The target is a cell division inhibitor from Myxococcota.

Target sequence: MPTFEKRTRIAATPEQVFAFHEAPDALERLTPPWEEVRIVEKSAGIGVGARVVMDTRLGPLWMRWVAEHTRYEKGRMFQDVQISGPFRRWEHTHQMDPDGEGGCWLVDHVEYALPVGALGALVAGRMVRRKLERMFDYRHELTQRICEGQR

Starting binder sequence: LQEIKQLTVFLLMLIQFLEEVVEKLENGGSSSNAGPIAKILKKIIKVLKPLLYKSYYKYKKMQAEEEKRKKQQ

This is the structural model for those sequences.
């Protein structure tokens, strides 16, 4: 099963990094400028059961994405899964681990499955991984810049 | 509804992959085989795009009909 992970050291506490992700406008701020996203509906907060419904642009198409939060540990981690969307399966874990020096390891771990056979997975998998890399590079750079500026 | 969505996503990903291969063949320093291969891939893309849109519009229509049915319950 394909996985993606990005791990970035941030010179801010896990609590500060977590609070940045918990802010009401976090989803909008963390959406890269090259991605077209319309938030249709979202629950307050990121606690277990919170939902986000959005329409996202995939090439020339608009497709609905529904995510639900499934795990929450204030100041340390939260997790969401796709309820409906372009993947067969999507599970995204956000972790804010102490680095032992007063800072934080921000870890994004994604487990996913594409709705394609073995040959399709070979060709589409590389393309999807590159898109995830670009997105999380943006998210981690933004998070690092904002949270380190707040030290 | 899930099956037509999966077909739509598959076609989209396949088309995007083929377009990337064509771009690399045309920009990446060609061999004697790059031109003919790119032409074949472009023909395949031309056939696949109408299928993508047909699948996508069927998906959107089924999604709208399902939402209408739920409102009438």
């Amino acid at each position: 099963m394909p996985t993606f992970e990005k791990r970035t050291r941030i010179a801010a506490t896990p609590e500060q990094v977590f609070a940045f992700h918990e802010a009401p406008d976090a989803l909008e701020r963390l959406t890269p400028p090259w991605e077209e996203v319309r938030i249709v509906e979202k629950s307050a907060g990121i606690g277990v059961g919170a939902r986000v419904v959005m329409d996202t642009r995939l090439g020339p198409l608009w497709m609905r994405w529904v995510a639900e939060h499934t795990r929450y540990e204030k100041g340390r981690m939260f997790q969401d899964v796709q309820i409906s969307g372009p993947f067969r399966r999507w599970e995204h874990t956000h972790q804010m681990d102490p680095d032992g020096e007063g800072g934080c390891w921000l870890v994004d771990h994604v487990e996913y499955a594409l709705p394609v056979g073995a040959l399709g997975a070979l060709v589409a998998g590389r393309m999807v991984r590159r898109k995830l890399e670009r997105m999380f590079d943006y998210r981690h750079e933004l998070t690092q810049r904002i949270c380190e500026g707040q030290r | 509804l899930q099956e037509i969505k999966q077909l739509t996503v598959f076609l989209l990903m396949l088309i995007q992959f083929l377009e990337e291969v064509v771009e690399k063949l045309e920009n990446g320093g060609s061999s004697s085989n790059a031109g003919p291969i790119a032409k074949i891939l472009k023909k395949i893309i031309k056939v696949l795009k109408p299928l993508l849109y047909k699948s996508y519009y069927k998906y959107k229509k089924m999604q709208a009909e399902e939402e209408k049915r739920k409102k009438q319950q």

All structures here, and all effects on binding, are computed predictions rather than measurements.

## Design 1: F to W at position 17

In the binder's first helix, F17 rests against the target's V123. Substituting W is predicted to leave binding about the same, so the starting design remains the running best. W17 meets the same valine, and its larger ring apparently finds little more to cover.

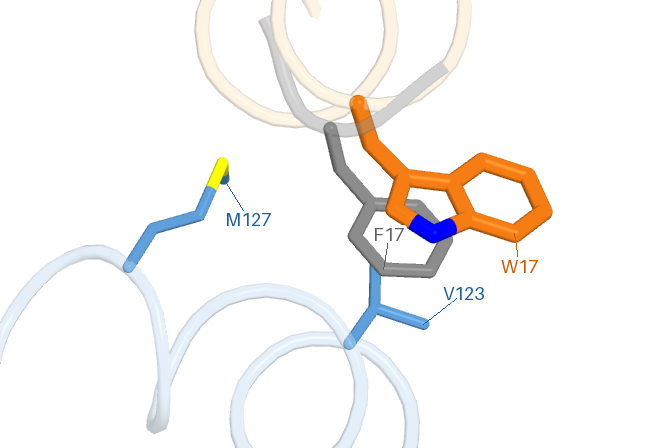
F to W at binder position 17, with the old side chain in gray, the new one in orange and target residues V123 and M127 in blue. Throughout, dashed lines are the polar contacts of just the one model drawn; the text goes by what most predictions agree on, which may be fewer bonds.

## Design 2: E to R at position 67

E67, in the binder's second helix, only grazes the target's R64. Reversing its charge with R is computed to be neutral and is not kept. Two positive side chains now sit close together, so the lack of a penalty suggests a peripheral site where they can bend apart or be screened by water.

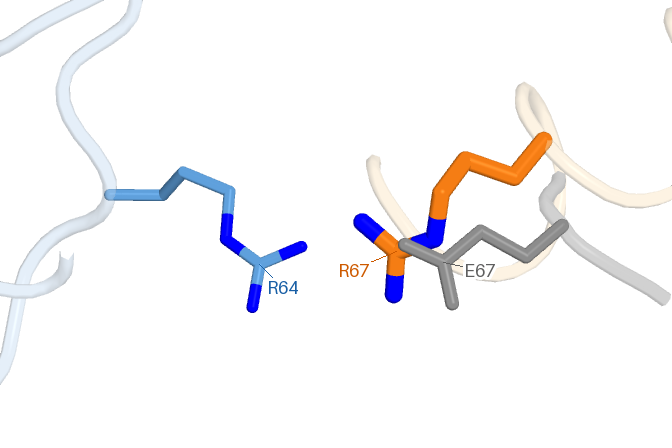
E to R at binder position 67, beside target R64.

## Design 3: M to Y at position 13

M13, in the binder's first helix, lies against the target's L114 and A124. Substituting Y is predicted to boost binding, and this design becomes the running best.

Y13 gives up L114, keeps A124 and reaches the target's M127 and V128. Nearby, binder K5 gains contact with target P115, and target V116 meets binder Q6 instead of F10. The likely reason for the gain is that a broad, rigid ring covers this hydrophobic, helical part of the target better than a slender methionine does.

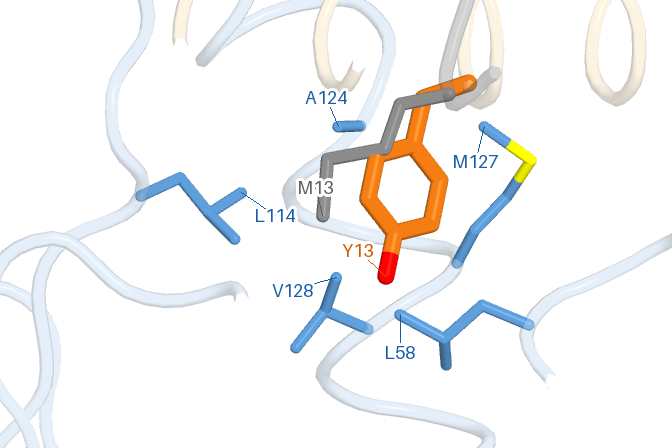
M to Y at binder position 13, among target residues L58, L114, A124, M127 and V128.

## Design 4: Y to E at position 13

The new Y13, spanning the target's A124, M127 and V128, is changed to E. This is expected to reduce affinity, and the tyrosine stays.

E13 retains only A124. The start of the helix also rearranges: binder K5 loses its hydrogen bonds to the backbone of target G85 and F87, while binder Q2 bonds to target S84 and G85. Glutamate probably both uncovers hydrophobic surface and brings a charge to a place that cannot compensate for it.

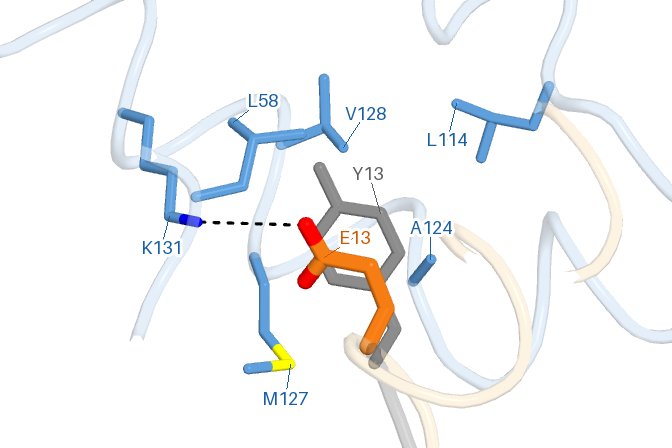
Y to E at binder position 13, with target residues including A124, M127, V128 and K131.

## Design 5: K to N at position 5

Binder K5 hydrogen-bonds to the target backbone at G85 and F87 and touches the target's P115. Shortening it to N has no clear effect on predicted binding, and the running best keeps K.

N5 holds the G85 bond and meets target M63. Binder Q2 and Q6 gain hydrogen bonds around G85, but binder Q6, F10 and F17 lose contact with target V116, G120 and M127, respectively. The gains and losses plausibly cancel.

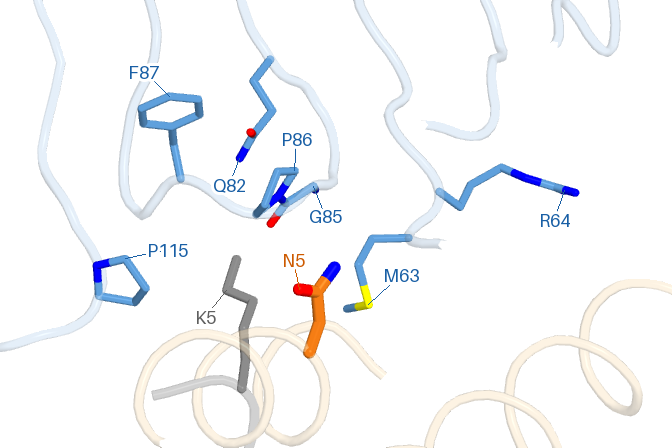
K to N at binder position 5, with target residues including M63, G85, F87 and P115.

## Design 6: L to K at position 12

L12, in the binder's first helix, sits against the target's L58. Substituting K is computed to be unfavorable and is dropped.

K12 still reaches L58, but binder K5 trades its contacts with target G85, F87 and P115 for M63 and S84. The cost may come from holding a charged group beside a hydrophobic side chain, from that shift along the helix, or from both.

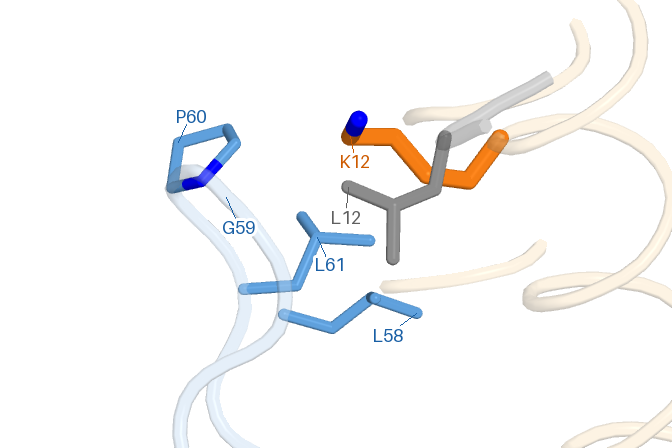
L to K at binder position 12, near target L58, G59, P60 and L61.

## Design 7: Y to R at position 56

In the binder's second helix, Y56 lies along a target strand, contacting L61 and W62 and hydrogen-bonding to the backbone of W62. Substituting R is predicted to diminish binding severely, and Y56 is retained.

The binder can no longer be placed reliably on the target, so there are no new contacts to interpret. Presumably a flexible, charged arginine cannot replace a ring that covers hydrophobic surface while holding a hydrogen-bonding group in position.

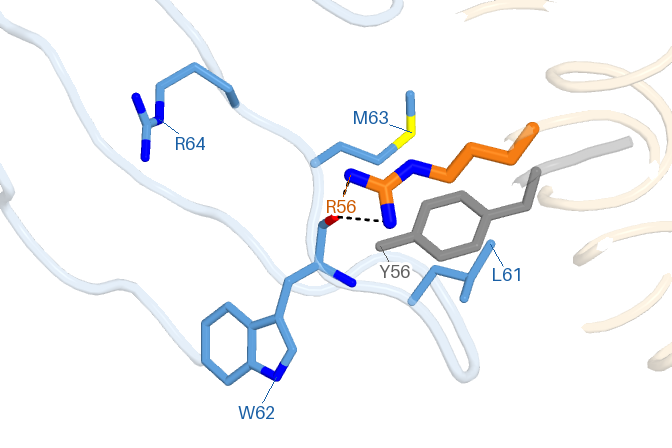
Y to R at binder position 56, with target L61, W62, M63 and R64.

## Design 8: Q to R at position 16

Q16, in the binder's first helix, makes only glancing contact with the target's L58, G59 and M127. Changing it to R is expected neither to help nor to hurt, and Q stays. R16 settles against G59, but a loop glycine offers little surface, which may be why the contact adds so little.

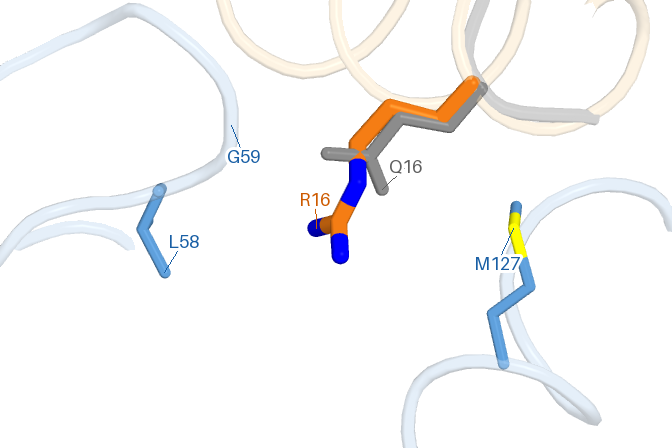
Q to R at binder position 16, near target L58, G59 and M127.

## Design 9: K to Q at position 5

Binder K5, still bonded to the backbone of target G85 and F87 and touching P115, is now changed to Q. This is expected to enhance affinity greatly, and the design becomes the running best, carrying Q5 together with Y13.

Q5 lies against target M63 and G85 and hydrogen-bonds to the backbone of target R64. Its binder neighbor Q6 takes over the backbone bonds to G85 and F87, and binder Q2 meets target S84. Some contacts lapse, including binder F17 with target M127 and binder Y53 with target P60.

The binder thus seems to gain a hold on the strand while keeping its hold on the loop. Removing the charge is unlikely to be the whole explanation, since asparagine does that too. Glutamine's extra methylene probably lets its amide reach the R64 backbone.

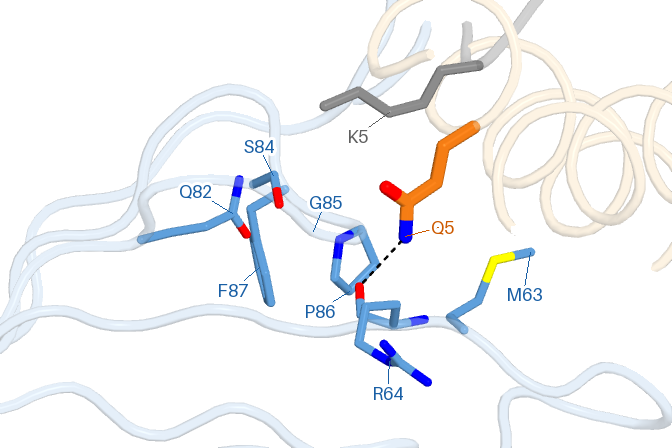
K to Q at binder position 5, with target residues including M63, R64, S84, G85 and F87.

## Design 10: F to L at position 17

Binder F17, resting on target V123, is reduced to L. Predicted binding is essentially unchanged, and F is kept. L17 maintains the contact, although binder Q6 loses a hydrogen bond to the backbone of target R88. With both W and L tolerated, this site seems indifferent to the exact shape of its hydrophobic side chain.

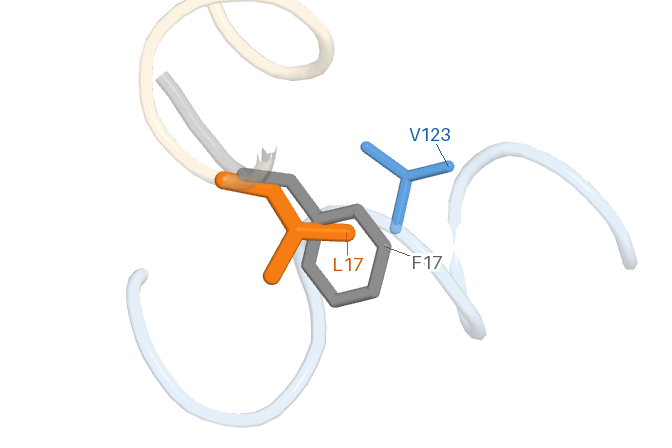
F to L at binder position 17, beside target V123.

## Design 11: L to F at position 52

L52, in the binder's second helix, contacts the target's L61. Substituting F is expected to hurt, so the leucine remains.

F52 also touches L61, but binder Y53 loses that residue and binder Q63 loses target R64, while binder Q2 gains a hydrogen bond to target S84. The bulkier ring may nudge the second helix away from the strand.

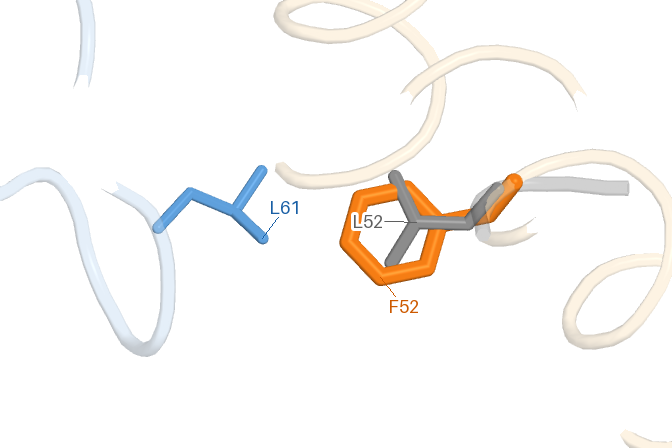
L to F at binder position 52, beside target L61.

## Design 12: V to Y at position 9

V9, in the binder's first helix, is surrounded by the target's L58, M63, P86 and P115. Enlarging it to Y is predicted to diminish binding and is not carried forward.

Y9 has the same partners, and binder Q6 loses its bond to the backbone of target R88. Valine probably fills this hollow already, so the ring adds crowding without engaging anything new.

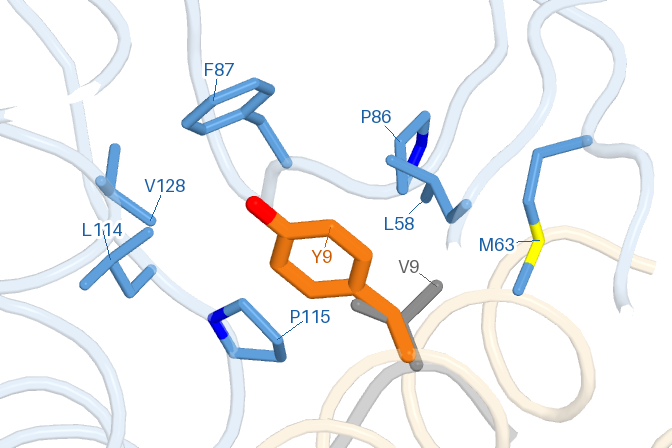
V to Y at binder position 9, among target residues including L58, M63, P86 and P115.

## Design 13: E to D at position 67

In the running best, binder E67 now forms a salt bridge with target R64. Shortening it to D is computed to make little difference, and E stays. D67 forms the same bridge, presumably because the long arginine can adjust to either acid.

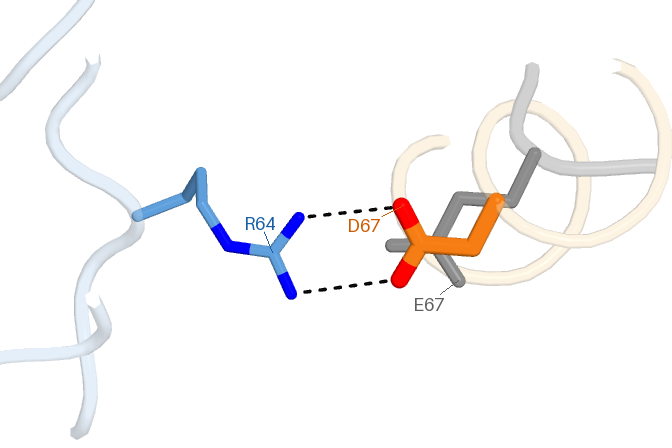
E to D at binder position 67, beside target R64.

## Design 14: L to Y at position 12

Binder L12, against target L58, is changed to Y. Expected affinity holds steady, and the running best keeps L. Y12 preserves the L58 contact and extends to target G59. Set beside the lysine result, this suggests that the site has room for bulk but prefers an uncharged, largely hydrophobic side chain.

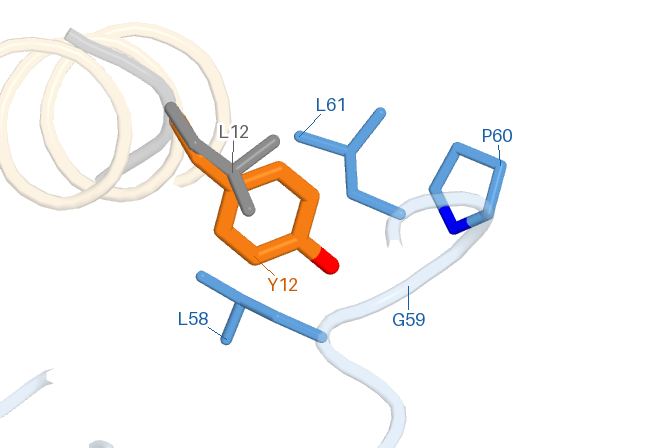
L to Y at binder position 12, near target L58, G59, P60 and L61.

## Design 15: S to K at position 32

S32 sits in a binder loop and has no consistent contact with the target. Substituting K is predicted to leave binding as it is, and the substitution is not kept. K32 finds no lasting partner either, as one would expect of a position away from the interface.

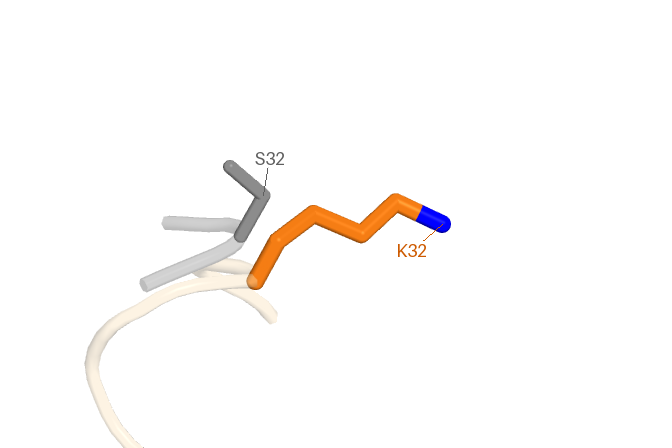
S to K at binder position 32, with no target residue near enough to be drawn.

## Design 16: Q to L at position 63

Q63, in the binder's second helix, leans on the target's R64. Changing it to L is computed to be neutral, so Q remains. L63 makes the same contact, which suggests that the side chain supplies surface here and that its amide is dispensable.

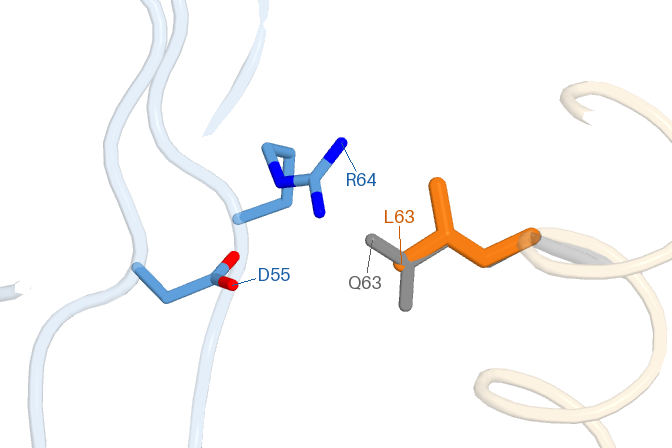
Q to L at binder position 63, near target D55 and R64.

## Design 17: Y to H at position 56

Binder Y56 now covers the target's L61 and M63 while bonding to the backbone of W62. Substituting H is expected to reduce affinity, and the tyrosine is kept.

H56 preserves the hydrogen bond and the L61 contact but loses M63. The bond alone therefore appears insufficient, and the larger, more hydrophobic ring of tyrosine probably matters too, which also fits the arginine result.

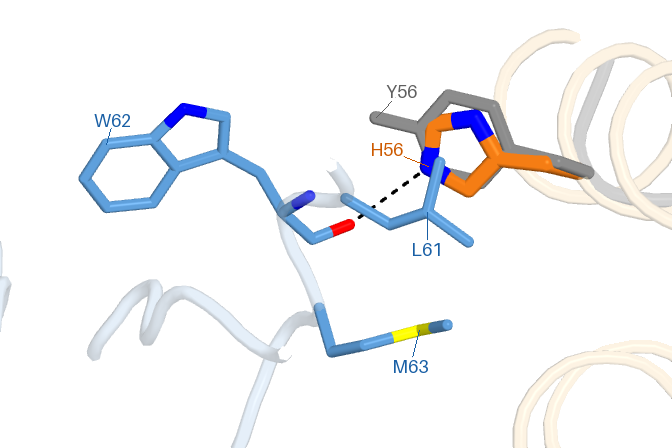
Y to H at binder position 56, with target L61, W62 and M63.

## Design 18: Q to H at position 5

Binder Q5 touches target M63 and G85 and bonds to the backbone of R64. Substituting H is computed to be unfavorable, leaving the running best unchanged.

H5 keeps M63 and G85 and adds target P86, but the R64 bond disappears and binder Q2 loses target S84. Of K, N, Q and H, only Q makes that backbone bond, supporting the idea that its reach and geometry are what count.

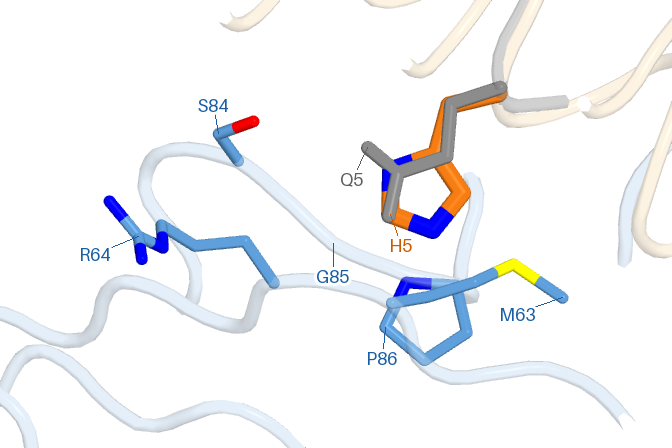
Q to H at binder position 5, with target M63, R64, S84, G85 and P86.

## The final design

The overall best is design 9, which combines M to Y at position 13 with K to Q at position 5. It is predicted to bind far better than the starting design, and its interface is modelled with confidence.

Final binder sequence: LQEIQQLTVFLLYLIQFLEEVVEKLENGGSSSNAGPIAKILKKIIKVLKPLLYKSYYKYKKMQAEEEKRKKQQ

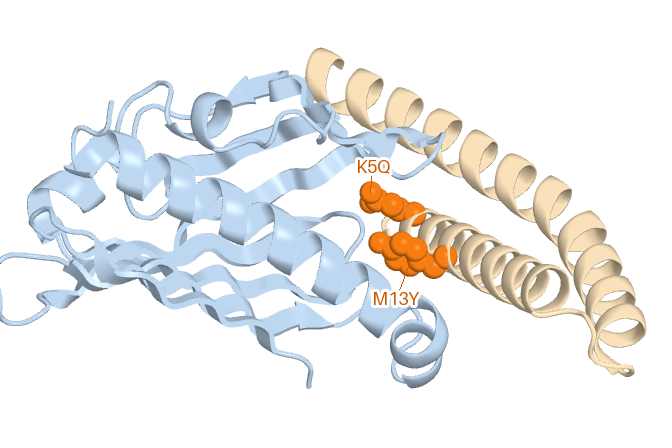
The whole final complex, with the target in pale blue, the binder in pale orange and the substituted binder side chains Q5 and Y13 as orange spheres.

## What this target wants from a binder

The predictions favor a mostly hydrophobic binder face, fastened by hydrogen bonds to the target's backbone. Three binder positions stand out. Position 5 favors glutamine, which reaches the backbone of target R64 while binder Q6 bonds to target G85, F87 and R88. Position 13 favors a broad aromatic side chain, tyrosine among those tried, across target A124, M127 and V128. Position 56 also favors tyrosine, which covers target L61 and M63 and bonds to the W62 backbone.

Around these, the predictions favor a small valine at binder position 9, leucine at 52, and leucine or tyrosine at 12. Binder positions 16, 17, 32, 63 and 67 tolerate the substitutions tried without benefiting from them. The things to avoid, by these predictions, are charge against the hydrophobic patches (K at 12, E at 13, R at 56), aromatic bulk at 9 or 52, and histidine in place of Q5 or Y56.